# Swapping residues on a nanobody against an EthD family reductase

The target is an EthD family reductase from an Alphaproteobacteria bacterium. The modeled binding site spans helices, strands and a connecting loop, and the binder is a 118-residue nanobody.

Target sequence: MSKTLIMVMVEKPESVSDNEFNRLYSDDHIPALLGVPGVHGAKRYKLNKVDGDLDVPTYFALYEVDSAETRSSEAWQTAANSGEWADKVRPLITKRMAITLDPID

Starting nanobody: QVQLVETGGGLVQAGGSLRLSCATSGFTLSLYDAGWYRQAPGKERELVASIAVDEETYYADSVKGRFTISRDNAKNTISLEMNSLKPDDTAVYYCNIRRNGHPDETNWGQGTQVTVSS

Co-folded model of the target and the binder:
Amino acid sequence: MSKTLIMVMVEKPESVSDNEFNRLYSDDHIPALLGVPGVHGAKRYKLNKVDGDLDVPTYFALYEVDSAETRSSEAWQTAANSGEWADKVRPLITKRMAITLDPID
Amino acid sequence: QVQLVETGGGLVQAGGSLRLSCATSGFTLSLYDAGWYRQAPGKERELVASIAVDEETYYADSVKGRFTISRDNAKNTISLEMNSLKPDDTAVYYCNIRRNGHPDETNWGQGTQVTVSS
């Protein structure tokens, strides 16, 4: 029921349009990662606001995974480096963060 | 003072392997995206592989499946494992860092020569 969450935050590169960025993220990258053993779900979000003074990227992807080790697995690394996302968008990203959250209960 | 020192280059036969290492000092490596670039004589410097602060990787098509980039923030090192080397991989290889979120804050090593003989 409760799973480890991986929150990946990225800033869209200026040189990539909103439509192309979101298309490749949702239609290429996310489906590839959903095929990785230990990935059970993924949802994308756009930052609405920050209450406080944290400087965080605009786009979030939340993955429900078996453990923190899922993102470091060879299967994840292979999937993340596949497709048009990996060729056209990933090399242009200059601001990104990842947080891993374990369930308390 | 920021320092990047590449080691591990050399002469190798086609099909062989090399491991490049980049020793870093003078900054907090975990705040930086890192990469390996290469430049062959008469050509522009090109990105070979990169690894972000969150360890997501990128590889140029010409090296996918043959090269592996990694980082060890505790040891202040960035590595490039190069397998199945081809004569076209002959170049000077440079280690690079760029501060995540601050792309103007970038630094380069001096480079290490990799020569792949046929």

Numbering runs sequentially along each chain, with no antibody scheme applied. At the start, the nanobody's CDR2 region faces target residues including R71, Q77, N81, R90 and R96, while CDR3 lies along the target from I93 to R96.

All effects on binding are estimated from computed structures, and none has been tested experimentally. Each mutant is built on the running best and compared with it.

## E55K

With the starting design as the baseline, E55K raises predicted affinity. This CDR2 position only grazes the target's Q77, whether it holds glutamate or lysine, though the neighboring binder residue D54 gains contact with target M97. Reversing the charge may ease repulsion within an acidic stretch of the loop. K55 is carried forward.

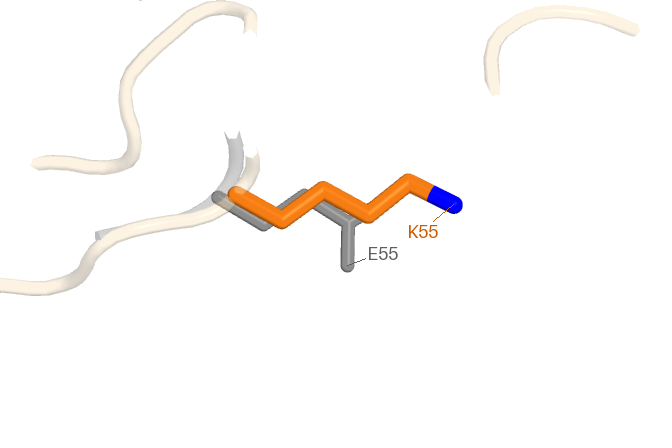
E55K has no target residue near enough to draw; in the close-ups, old side chains are gray, new ones orange and target residues blue. Only one of the repeated predictions is pictured each time, with dashes for its possible hydrogen bonds; some don't hold up in repeat predictions, and the text doesn't count them.

## E56T/Y59S

Predicted binding deteriorates sharply after E56T/Y59S. In the running best, E56 forms a salt bridge with target R71 and rests against R90 and R96, while the backbone of binder Y59 hydrogen-bonds to target N81. The mutant has no reliable modeled pose. Losing an acid among arginines is a plausible cause, but the swaps cannot be separated here.

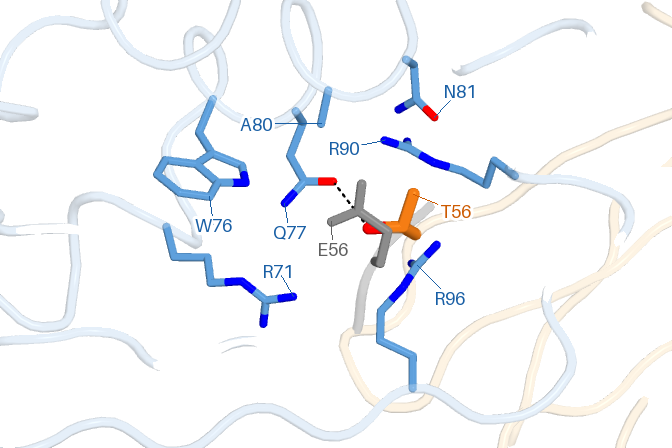
The E56T swap, with target residues including R71, N81, R90 and R96.

## E56G

Given E56G alone, modeled binding drops steeply, and the nanobody cannot be placed with confidence. Glycine removes the side chain that pairs with target R71 and lies against R90 and R96. It also makes the backbone more flexible, so charge, packing and loop shape could all contribute.

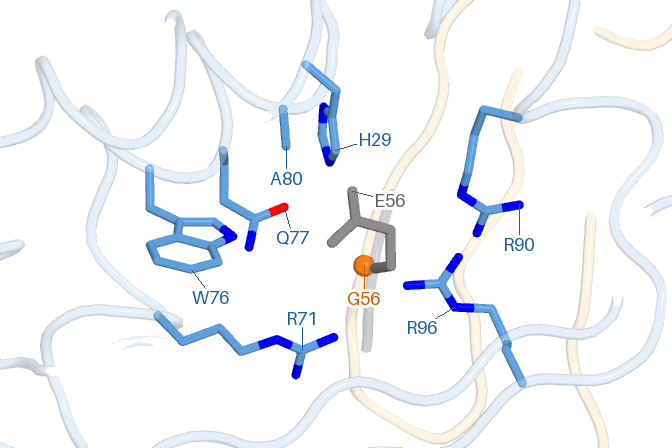
E56G laid onto the earlier pose, near target R71, R90 and R96.

## K55G/T57P

Per the model, K55G/T57P probably impairs recognition severely. Binder K55 has little contact to lose, but T57 hydrogen-bonds to target Q77. Proline lacks both a hydroxyl and a backbone NH, and introducing it close to a new glycine could reshape CDR2. No dependable pose emerges, and either swap could be responsible.

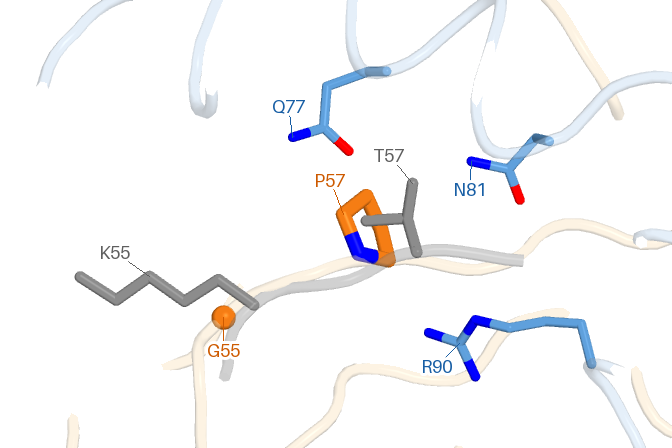
K55G/T57P, with target Q77, N81 and R90.

## E56D

Against the running best, E56D raises predicted affinity. The glutamate forms its salt bridge with target R71, whereas aspartate, one methylene shorter, pairs with R90 and R96 and stays in close contact with R96. The shorter reach seems to put the same charge in a better spot among the arginines. D56 joins K55 in the running best.

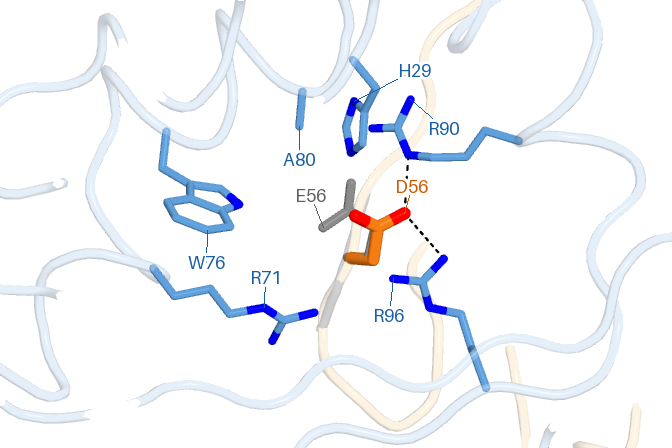
E56D, with target residues including R71, R90 and R96.

## D56Q

Computed binding deteriorates badly after D56Q, leaving no trustworthy pose. Glutamine can make hydrogen bonds, but its neutral amide cannot replace aspartate's salt bridges to target R90 and R96. Since the similarly sized glutamate does support a modeled complex, lost charge is a likelier explanation than length alone.

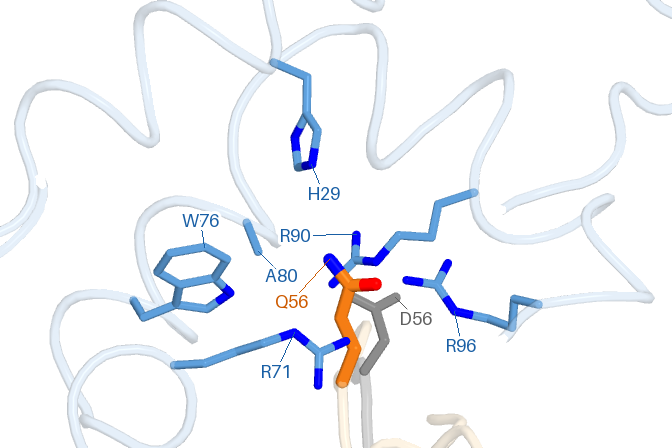
D56Q overlaid on the earlier pose, beside target R71, R90 and R96.

## T57I

With T57I, expected binding stays about level. Isoleucine gives up threonine's side-chain hydrogen bond to target N81 and leans on Q77 instead, keeping the backbone hydrogen bonds to N81 and R90. Binder Y58 also gains contact with target R90. The added packing appears to offset the lost polar contact, and the running best keeps T57.

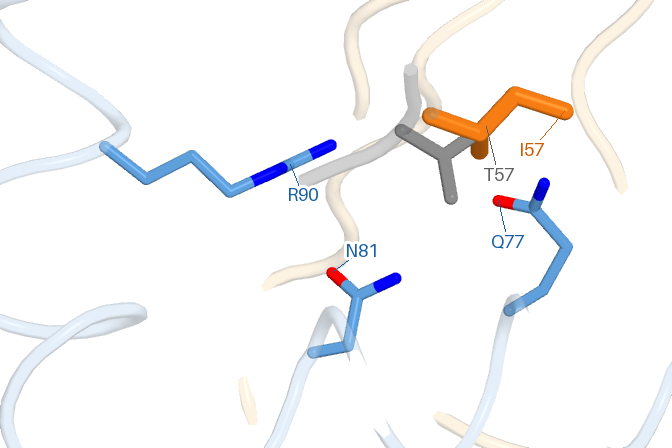
T57I, with target Q77, N81 and R90.

## D54K

The model suggests that D54K greatly impairs recognition. Binder D54 forms salt bridges with target R71 and R96, makes a backbone hydrogen bond to R71, and fits against the strand from R96 to A98. The mutant yields no convincing complex, probably because lysine brings a long, positive side chain up against the arginines.

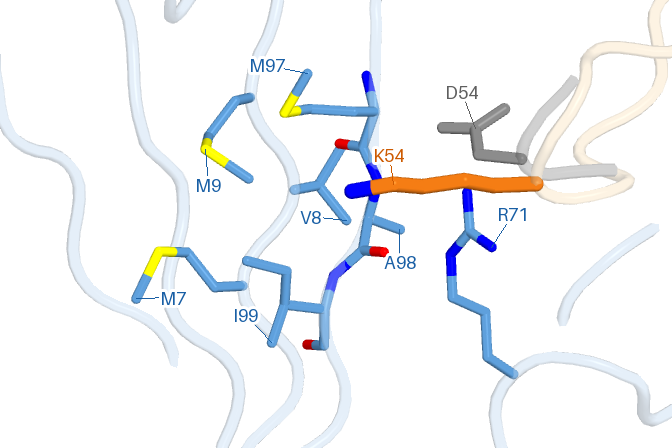
D54K laid onto the earlier pose, with target residues including R71, M97 and A98.

## D33T

Relative to the running best, D33T lowers predicted affinity by a wide margin, and the pose becomes uncertain. This CDR1 aspartate only brushes the target's T94, so its contacts do not explain the loss. It may help organize the nanobody's own loops.

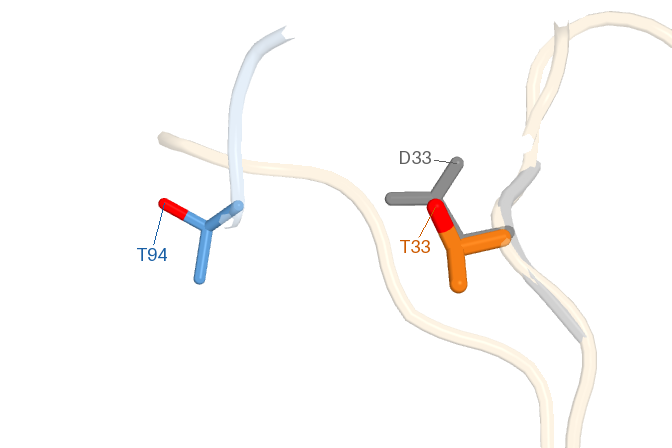
D33T overlaid on the earlier pose, with target T94.

## A34G/S50N

Predicted binding improves greatly after A34G/S50N. Neither A34 in CDR1 nor S50 in CDR2 makes a consistent contact with the target, and G34 makes none either. The longer N50, however, reaches target R90 with a hydrogen bond.

Other contacts with that arginine shift as well: binder D56 gains a backbone hydrogen bond to it, Y58 settles against it, and T57 loses its backbone bond to it. A better fit around R90 is a reasonable explanation, although G34 could contribute indirectly and neither swap is tested alone. Both are carried forward with K55 and D56.

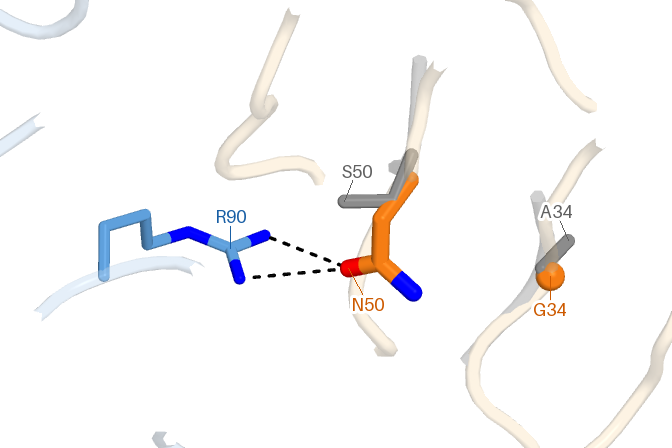
A34G/S50N, with target R90.

## V53Q

Given V53Q, computed binding drops sharply. The binder's valine only skims target R96, and glutamine adds a hydrogen bond to that residue's backbone. Meanwhile, binder A52 loses contact with R96, and the hydrogen bonds from N50 and the D56 backbone to target R90 disappear. The new bond seems to come at the expense of the surrounding CDR2 fit.

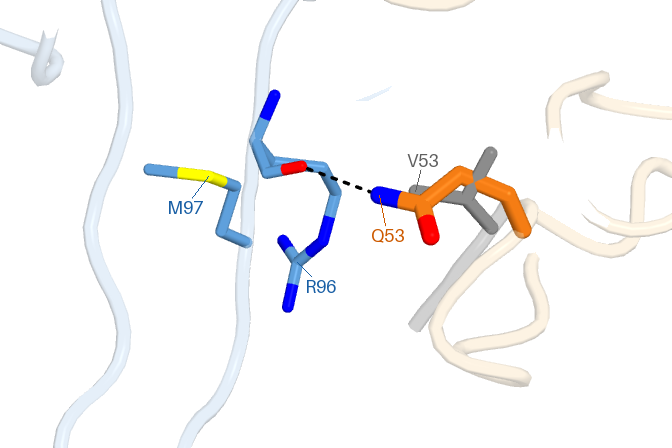
V53Q, with target R96 and M97.

## D56E/Y58F

Per the model, D56E/Y58F probably weakens recognition a great deal. Binder E56 forms salt bridges with target R71 and R96, giving up aspartate's bridge and packing with R90. Binder F58 sits against target R90 and P91 just as tyrosine does. The visible change is at position 56, but this pair alone cannot show how the loss is shared.

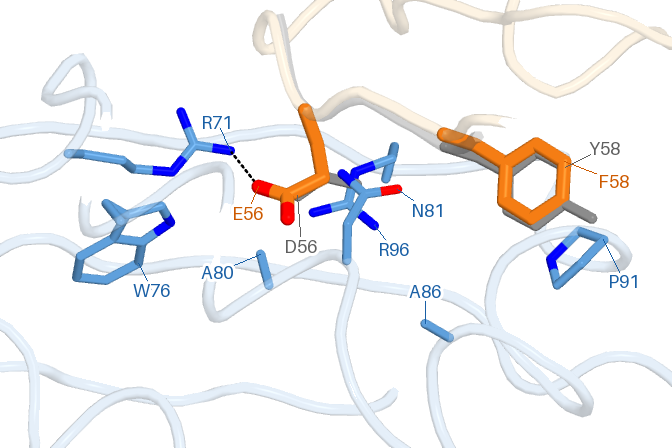
D56E/Y58F, with target residues including R71, P91 and R96.

## D56E

With the running best as the baseline, D56E alone lowers predicted affinity, though less drastically than the double swap. Glutamate keeps the backbone hydrogen bond to target R90 but pairs its charge with R71 instead of R90 and R96. That again favors the shorter acid, so D56 stays.

The comparison also suggests that Y58F carries its own cost, at least alongside E56. The ring's unchanged contacts do not reveal why the hydroxyl would matter.

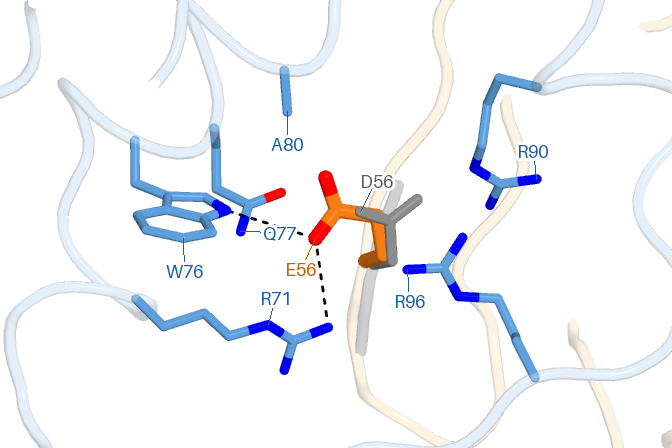
D56E, with target residues including R71, R90 and R96.

## D54S

Modeled binding deteriorates severely after D54S, with no well-defined pose. Serine is small and polar, but it cannot form aspartate's salt bridges with target R71 and R96. Taken with D54K, this suggests that avoiding bulk or positive charge is not enough, and that the acid itself matters.

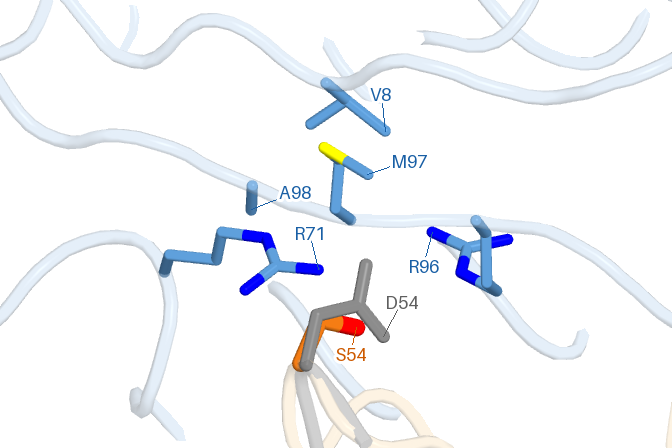
D54S laid onto the earlier pose, with target V8, R71, R96, M97 and A98.

## R99Y

With R99Y, expected binding falls steeply, and the nanobody has no reliable placement. Binder R99, in CDR3, makes only glancing contact with target T94, which leaves the result unexplained. Replacing a flexible, charged side chain with an aromatic ring might alter the loop's shape.

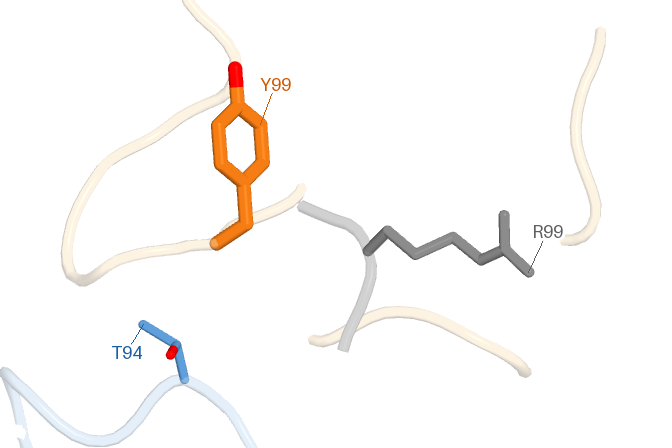
R99Y overlaid on the earlier pose, with target T94.

## G101L

According to the model, G101L probably does major harm to recognition. Binder G101 makes a backbone-to-backbone hydrogen bond with target T94, and the mutant gives no credible pose. Glycine allows close approach and unusual backbone angles, so leucine may crowd the target or distort the CDR3 turn.

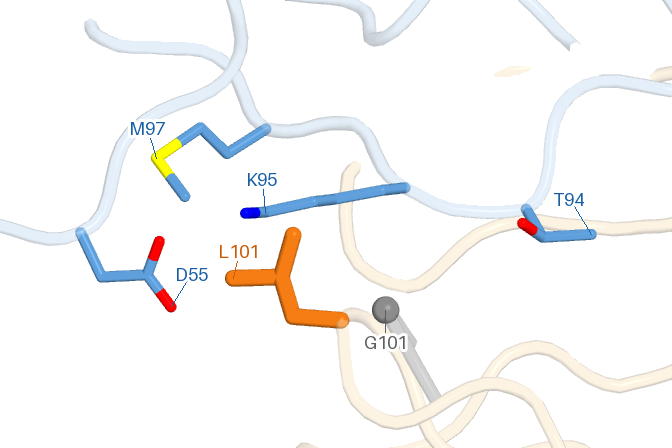
G101L laid onto the earlier pose, with target D55, T94, K95 and M97.

## A52P/N100S

Compared with the running best, A52P/N100S greatly lowers predicted affinity and leaves the pose unresolved. Binder A52 rests against target R96, while binder N100 hydrogen-bonds to that arginine's backbone. Proline could strain CDR2, and serine may be too short to keep the CDR3 bond. Either or both could account for the loss.

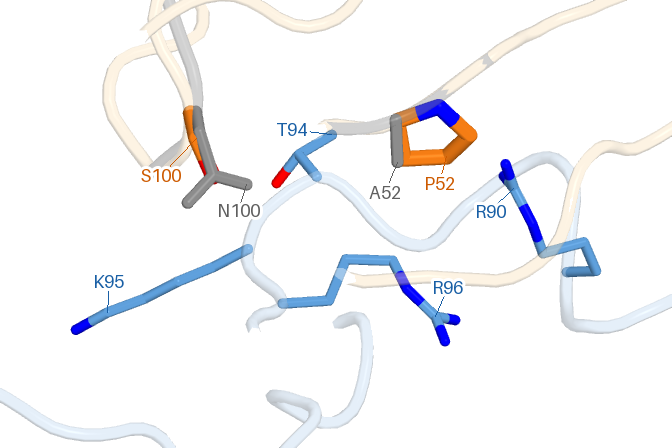
A52P/N100S overlaid on the earlier pose, with target R90, T94, K95 and R96.

## D54E/D56K

Predicted binding deteriorates heavily after D54E/D56K, and no clear complex emerges. Together, the binder's aspartates pair with target R71, R90 and R96. This mutant lengthens one and reverses the charge of the other. Repulsion from K56 would fit the other results at that position, but D54E cannot be judged separately.

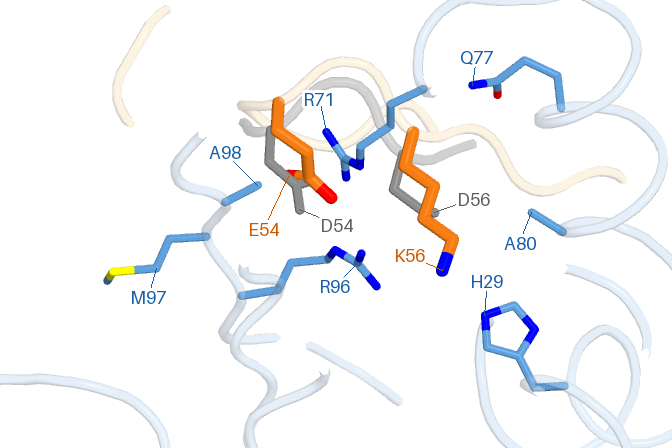
D54E/D56K laid onto the earlier pose, with target residues including R71, R96, M97 and A98.

## The resulting design

The best design overall is A34G/S50N/E55K/E56D. Its predicted binding is far better than that of the starting nanobody, and its interface is modeled with confidence.

Final sequence: QVQLVETGGGLVQAGGSLRLSCATSGFTLSLYDGGWYRQAPGKERELVANIAVDKDTYYADSVKGRFTISRDNAKNTISLEMNSLKPDDTAVYYCNIRRNGHPDETNWGQGTQVTVSS

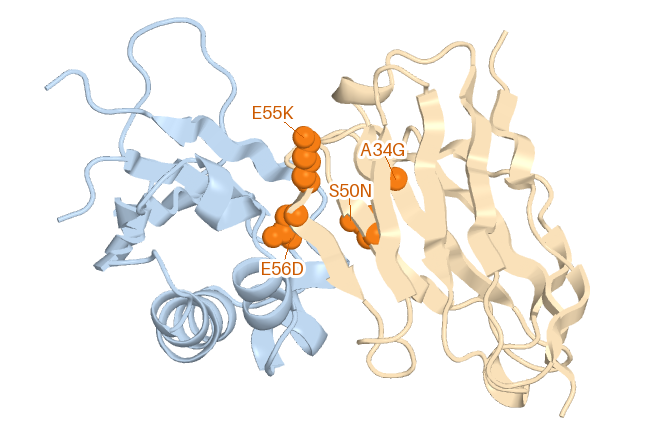
The whole final complex, with the target in pale blue, the nanobody in pale orange and the side chains that differ from the start as orange spheres.

## What this target wants from a binder

Above all, the predictions favor short acids facing the target's arginines. Binder D54 pairs with target R71 and R96, and binder D56 with R90 and R96. Glutamate is a poorer option at 56, and every mutant with a neutral or positive residue at either position fares far worse.

Around that core, the models favor binder N50 hydrogen-bonding to target R90, introduced together with G34, and tyrosine at 58 against target R90 and P91. Lysine is preferred to glutamate at binder position 55, while 57 accepts threonine or isoleucine. In CDR3, the predictions support keeping G101 against the backbone of target T94 and, less certainly, N100 against that of R96.

The predictions argue against glutamine at binder position 53 and bulk at 101. Prolines at 52 and 57 also look risky, though each is tested only alongside another swap. Light contact does not make a position safe to change: binder D33 and R99 hardly meet the target, yet the swap tried at each sharply reduces predicted binding.